Student: How can a small protein grip a surface where exposed backbone and greasy methionines lie among serines and positively charged arginines? That is the problem at this site on ecotin from Alphaproteobacteria.

The target sequence is: MALSSSVRPRLGWRLSACSLVAALAAGEAQAQPRPPRDELQAFPQAGPGQVRRIIRLPAERDENALRVGLVVGRTMWVDCNRQMFSARIEERTAEGWGYTYYVVTSAGPPASTMMACPTNARSQQFVRSADEPLLRYNSRLPLVVFAPNDVEIRYRSWRAGPEVTAR

The starting minibinder, 65 residues long, is: SKYKLLDESKYIDDNGDEVDQKIYQEEDGYLIVELEKPGKKPMAFRFQPSKYSEDMIKVARKFYQ

Structure prediction before any mutation:
Amino acid sequence: MALSSSVRPRLGWRLSACSLVAALAAGEAQAQPRPPRDELQAFPQAGPGQVRRIIRLPAERDENALRVGLVVGRTMWVDCNRQMFSARIEERTAEGWGYTYYVVTSAGPPASTMMACPTNARSQQFVRSADEPLLRYNSRLPLVVFAPNDVEIRYRSWRAGPEVTAR
Amino acid sequence: SKYKLLDESKYIDDNGDEVDQKIYQEEDGYLIVELEKPGKKPMAFRFQPSKYSEDMIKVARKFYQ
Repeated sequence: MALSSSVRPRLGWRLSACSLVAALAAGEAQAQPRPPRDELQAFPQAGPGQVRRIIRLPAERDENALRVGLVVGRTMWVDCNRQMFSARIEERTAEGWGYTYYVVTSAGPPASTMMACPTNARSQQFVRSADEPLLRYNSRLPLVVFAPNDVEIRYRSWRAGPEVTAR
Repeated sequence: SKYKLLDESKYIDDNGDEVDQKIYQEEDGYLIVELEKPGKKPMAFRFQPSKYSEDMIKVARKFYQ
């Protein structure tokens, strides 16, 4: 019968819950920690085979009009064939303060064109990945990027042009 | 060396051109992506397959167009 559905929950929600909540709330509200002085402490350390890259952007008058283009690449020996590769760049959130950071999760072997080269000459070239994500410009926080040891991170600023009304 | 046709398809590139795509696999496991459209010299691209092979094909397509 419905008696065993018995709403015995009444015992579970008695006044004890209110007492616990009040005590906890009072204690926690007064101990607001300040953000760490070394903002890099808020970010994880690099794992094996990784390097943590830190970019500090200069302060600008209107940072909402700016973006940072993140360039992922490798310096490689190449012949007359073009080398290409793809790398994935993932946004992550640090535990604690919730700061954003980025991880290059792949920089696999490159694709090559298949041309017969007239000589065996090779030169060292910076080979970019196909993507250049545009990131928020924020000079008050470091831009933190984790990448494999053999990957180079470059960056550049982009500036918004004037708004134009669509016709 | 011998190679095996794995796939034959068409796609429309960013210029609106229809491109013929063929994917071969060599005996050593490498993939060859061959791209051809009218009015342009065909190109072939060679790479080692991985979980990022689709991304590599997209890079080759962008290079060819």

Tutor: All structures and outcomes here are computed predictions, with no experiment to confirm them. At the start, Ala44 and Arg46 in the binder's fourth strand form backbone-to-backbone hydrogen bonds with target Met114 and Ser112, while the binder's helix covers the patch around target Met84. Each design changes the baseline, meaning the best design so far.

Student: What does Q48D do, in the loop after that strand?

Tutor: Predicted affinity decreases sharply. Binder Gln48 only grazes target Pro109, yet with aspartate the binder cannot be placed reliably. So slight a contact does not explain the loss.

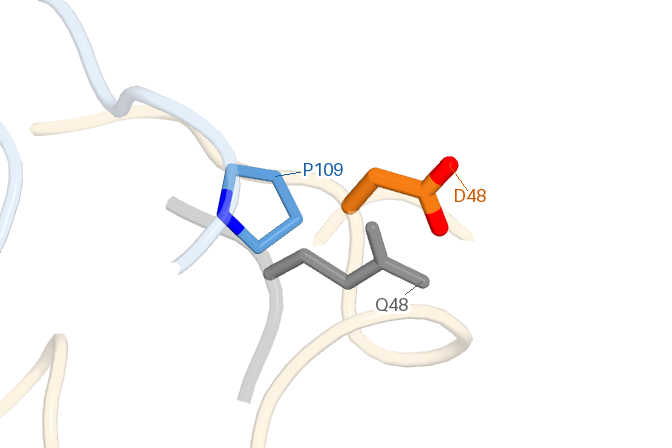
Q48D beside target Pro109, with the old side chain in gray, the new one in orange and the target in blue. Throughout, dashed lines are the polar contacts of just the one model drawn; some don't hold up in repeat predictions, and the text doesn't count them.

Student: And Y52D, farther along the loop?

Tutor: This design is more likely to bind, by the model, and becomes the baseline. Tyr52 rests against target Arg88 and Ser106, whereas Asp52 hydrogen-bonds to Ser106. A small carboxylate probably suits this polar edge, with a hydroxyl to bond to and a positive charge nearby.

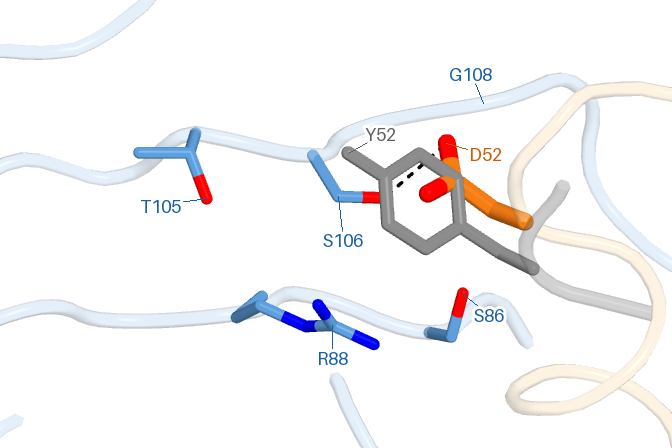
Y52D with target Arg88, Ser106 and Gly108.

Student: What about V59A, in the helix?

Tutor: The modelled interaction gets much weaker. Val59 fits against target Met84, Ser86 and Ala130, while alanine hardly reaches Met84. Binder Met56 also loses its contact with Met84. Binder Asp52 gains a salt bridge to target Arg88, but that apparently cannot replace the lost packing.

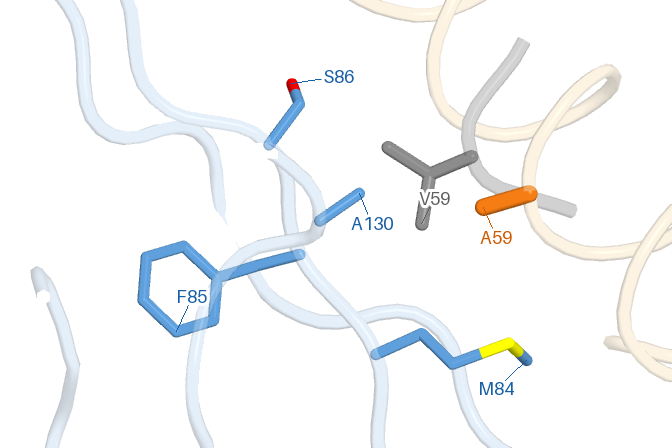
V59A with target Met84, Ser86 and Ala130.

Student: How does reversing the loop's charge with D52K turn out?

Tutor: It is predicted to be very harmful. The hydrogen bond to target Ser106 disappears, and although lysine touches target Ala107, it puts a positive charge close to target Arg88. Repulsion is a likely cause, consistent with aspartate's advantage over tyrosine.

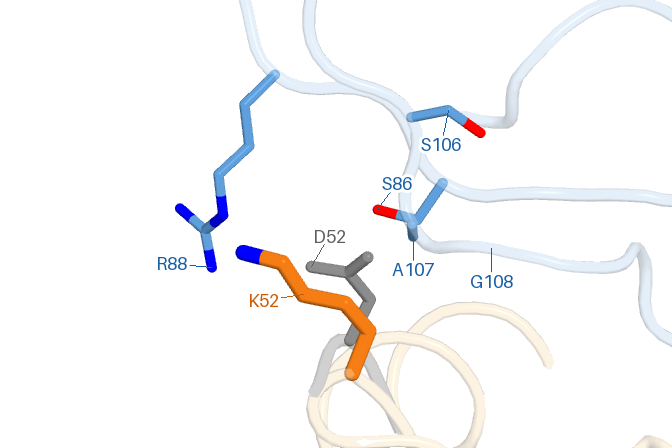
D52K with target Arg88, Ser106 and Ala107.

Student: And the opposite reversal next door, K51D?

Tutor: That design underperforms in silico. Lys51 brushes target Thr105 and Ser106, while Asp51 makes only glancing contact with target Arg88. These faint contacts leave the cause unclear, but adding another acid near that arginine is evidently no guarantee of a gain.

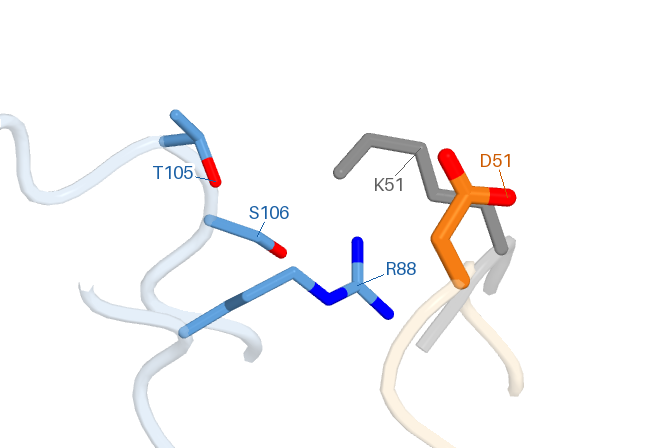
K51D with target Arg88, Thr105 and Ser106.

Student: What happens with V59S in the helix?

Tutor: Predicted affinity falls steeply. Serine only skims the target Met84, Ser86 and Ala130 that valine covers, along with Phe85. Binder Met56 loses target Met84, and binder Gln48 loses target Pro109. Together with alanine, this suggests that position 59 needs nonpolar bulk.

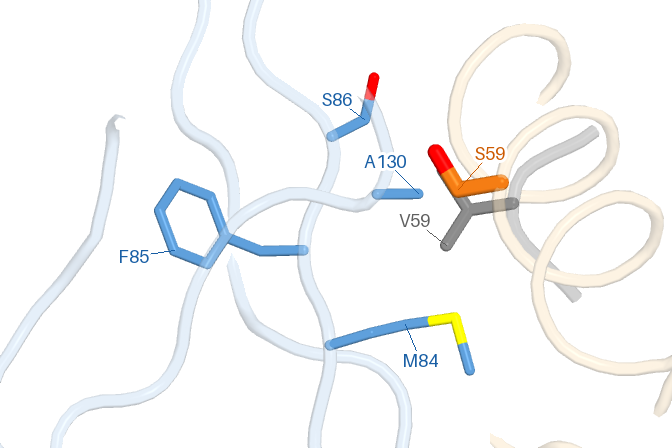
V59S with target Met84, Phe85, Ser86 and Ala130.

Student: What about F45V, in the fourth strand?

Tutor: It is predicted to be harmless, with no gain, so the baseline stays. Phe45 lies against target Met84 and Thr113, while valine keeps Met84 and meets Ala111. Binder Ala44 and Gln48 lose their packing against target Met114 and Pro109, respectively, yet a smaller hydrophobic residue seems sufficient here.

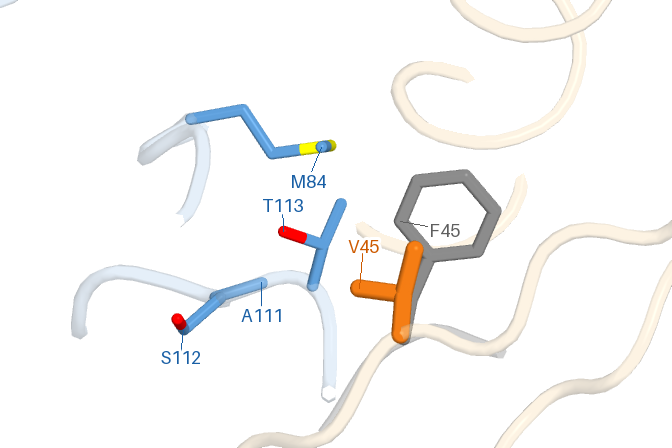
F45V with target Met84, Ala111 and Thr113.

Student: And R46L, its neighbor?

Tutor: By the model, this design is far less likely to bind. Both residues make the backbone hydrogen bond with target Ser112 and lean on target Met114, so the contacts offer no explanation. Arginine's charge or its role within the binder might matter.

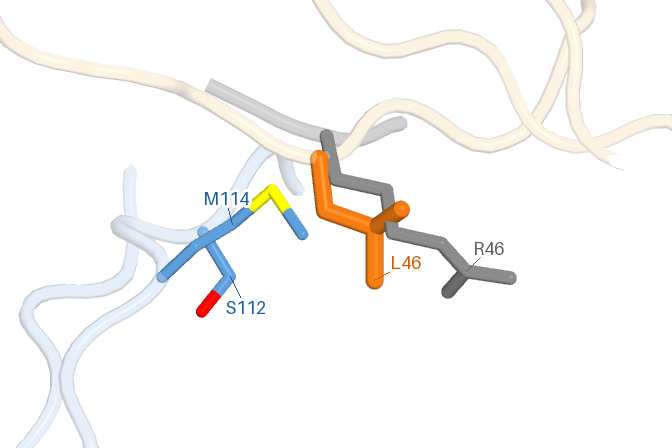
R46L with target Ser112 and Met114.

Student: How does the helix substitution A60S fare?

Tutor: Predicted affinity is about unchanged, and alanine stays. Ala60 lightly touches target Met84. With serine the binder shifts, and position 60 grazes target Arg53. Binder Phe45 and Met56 lose target Met84, and Asp52 loses its bond to target Ser106, so a similar outcome can conceal a different arrangement.

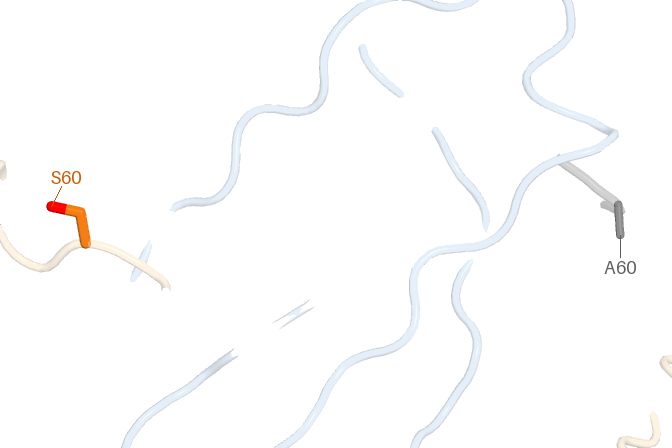
A60S with the old binder overlaid on the new pose and no target residue near enough to draw.

Student: What does F47L do, back in the fourth strand?

Tutor: It underperforms badly in silico. Phe47 sits against target Ala111, and with leucine no dependable arrangement of the complex emerges. The aromatic ring may provide a shape, at the interface or within the binder, that leucine cannot match.

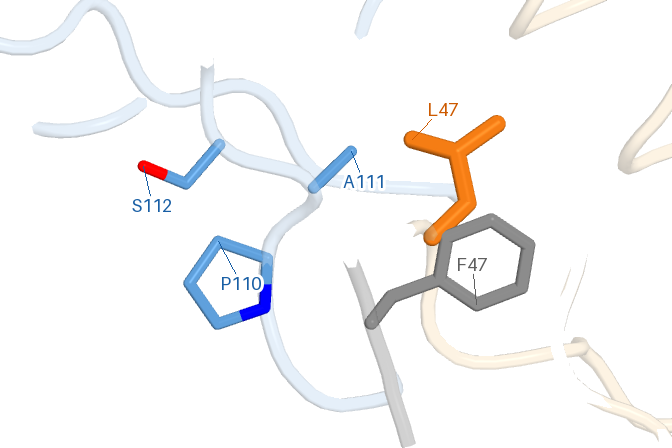
F47L with target Pro110, Ala111 and Ser112.

Student: And A44S, on the same strand?

Tutor: The modelled interaction holds about steady, and the substitution is not kept. Serine preserves both the backbone hydrogen bond and the packing with target Met114. A backbone bond needs no particular side chain, which may be why either small residue serves.

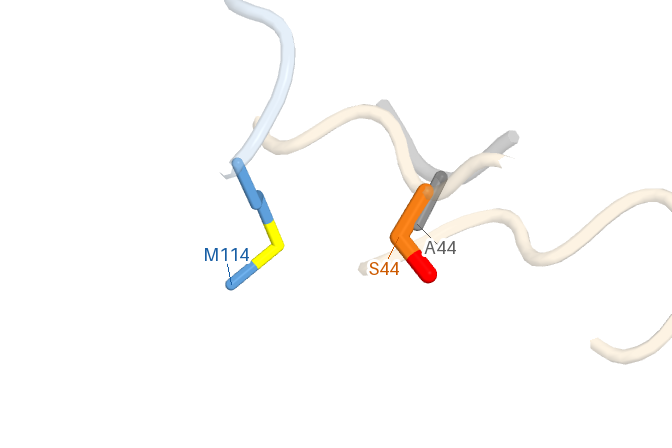
A44S with target Met114.

Student: What comes of M56W in the helix?

Tutor: Predicted affinity decreases greatly. Met56 nestles among target Met84, Phe85, Ser86 and Ala111, but with tryptophan the binder's placement becomes uncertain. The rigid double ring is probably too large for that space.

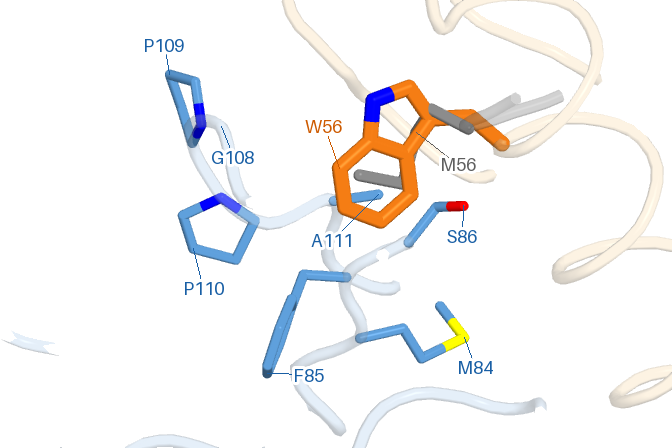
M56W with target Met84, Phe85, Ser86 and Ala111.

Student: And M56Q at the same position?

Tutor: This too is predicted to be very harmful. Glutamine hydrogen-bonds to the backbone of target Pro109 but gives up methionine's packing, and binder Gln48 loses its contact with that proline. Since glutamine is close to methionine in size, polarity is the likelier problem.

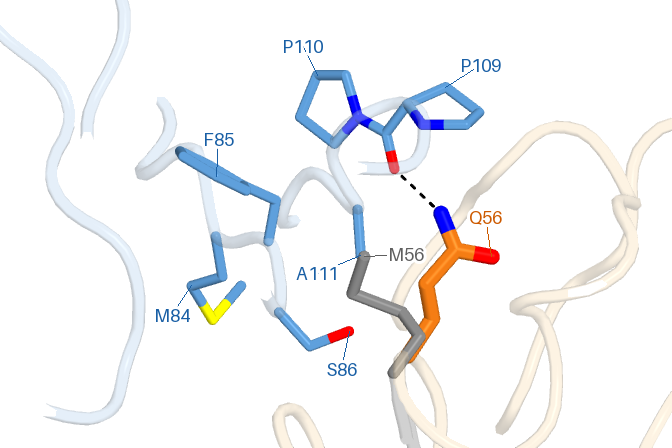
M56Q with target Met84, Phe85, Pro109 and Ala111.

Student: What about E26Y, in the second strand?

Tutor: The modelled interaction becomes far weaker. Glu26 has only marginal contact with target Met114, and tyrosine has no consistent contact with the target. That small difference does not account for the outcome.

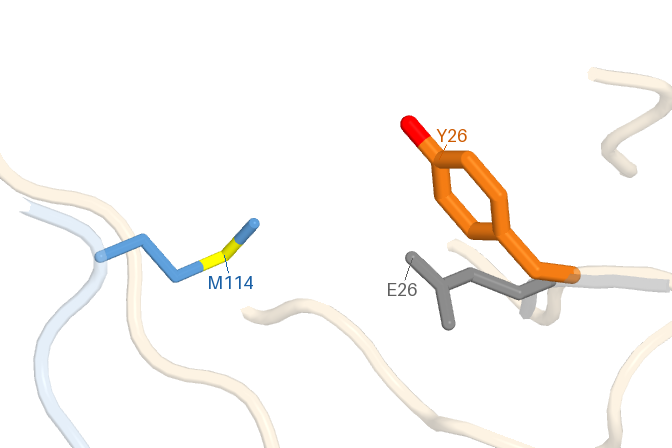
E26Y with target Met114.

Student: How does A60I, in the helix, compare with the baseline?

Tutor: It outperforms the baseline in silico and is carried forward alongside Asp52. Where alanine scarcely reaches target Met84, isoleucine settles against target Ala111. Binder Gln48 loses target Pro109 and binder Met56 loses target Met84, but the added nonpolar bulk, which serine lacks, plausibly outweighs those losses.

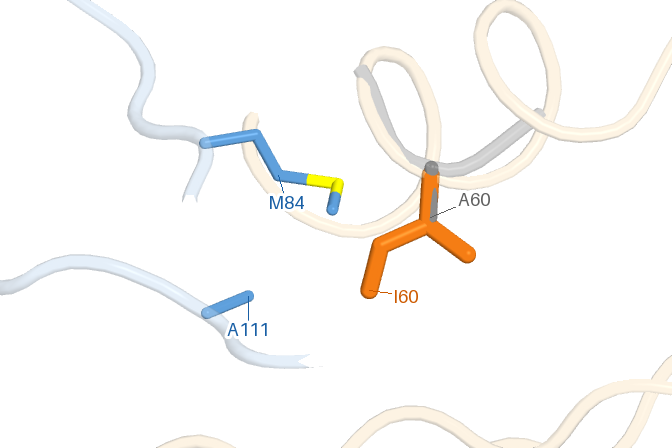
A60I with target Met84 and Ala111.

Student: With Ile60 in place, what does M56I do?

Tutor: Predicted affinity increases, making this the new baseline. Met56 by now touches target Phe85, Pro110 and Ala111; isoleucine keeps Phe85 and Ala111 and regains Met84. Binder Ser50 and Asp52 also gain contacts with target Pro109 and Gly108, respectively. Unlike tryptophan or glutamine, isoleucine is both compact and nonpolar, which seems to suit this space.

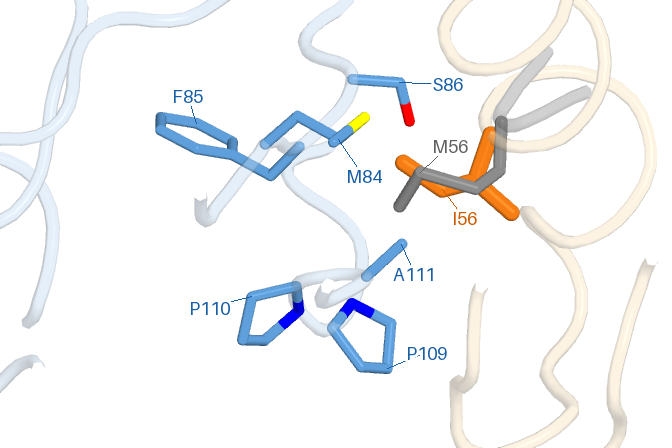
M56I with target Met84, Phe85, Pro110 and Ala111.

Student: And S53N, near the start of the helix?

Tutor: It is predicted to be neutral, so serine remains. Neither residue keeps in contact with the target, which fits the lack of effect.

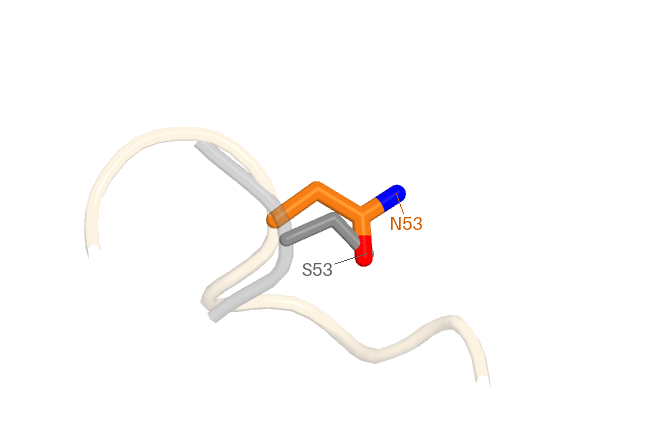
S53N, with no target residue close enough to show.

Student: What about I56L in the helix?

Tutor: The design is about as likely to bind, by the model, and isoleucine stays. Leucine retains target Phe85 and Ala111 but loses Met84. Compact hydrophobic character may therefore matter more here than that particular contact.

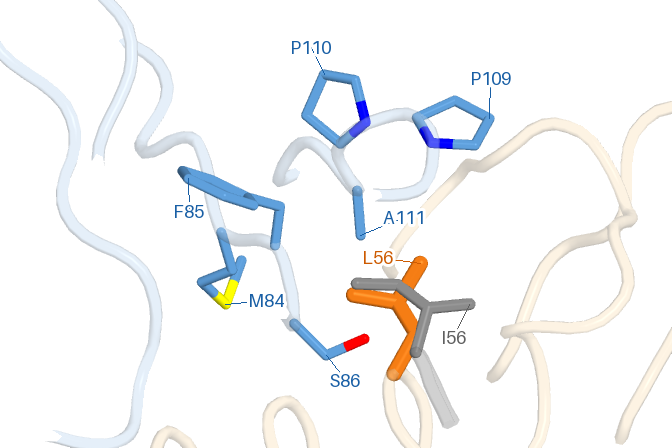
I56L with target Met84, Phe85 and Ala111.

Student: Which design comes out best overall?

Tutor: The one combining Y52D, A60I and M56I. It far outperforms the starting design in silico, and its interface is predicted with confidence.

Its sequence is: SKYKLLDESKYIDDNGDEVDQKIYQEEDGYLIVELEKPGKKPMAFRFQPSKDSEDIIKVIRKFYQ

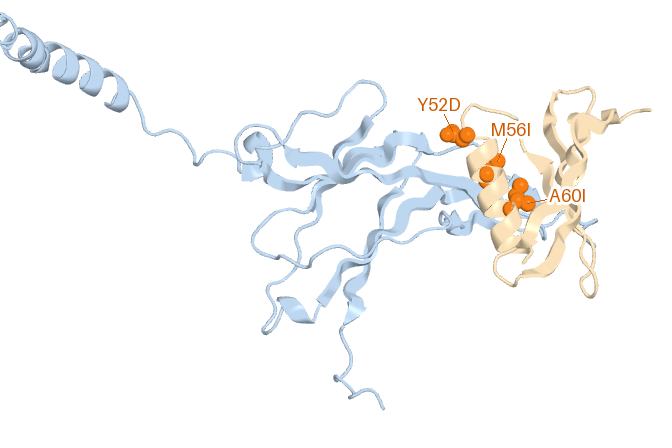
The whole final complex, with the target pale blue, the binder pale orange and the side chains from Y52D, M56I and A60I as orange spheres.

Student: So what does this target want from a binder?

Tutor: The predictions favor a strand that pairs with the target's backbone, bonding binder positions 44 and 46 to target Met114 and Ser112. Position 44 accepts alanine or serine, and position 45 phenylalanine or valine, but Arg46 and Phe47 are both strongly preferred to leucine.

In the helix, they favor medium-sized hydrophobic side chains over target Met84, Phe85, Ala111 and Ala130: isoleucine or leucine at 56, valine at 59 and isoleucine at 60. At the polar edge, they favor binder Asp52 bonded to target Ser106. In the final model, binder Lys51 also bonds to that serine, and binder Asp55 forms a salt bridge with target Arg88.

They disfavor tryptophan or glutamine at 56, a smaller residue at 59, a positive charge at 52 and aspartate at 51. They also favor keeping binder Gln48 over aspartate and Glu26 over tyrosine, so a residue with little target contact is not necessarily free to change.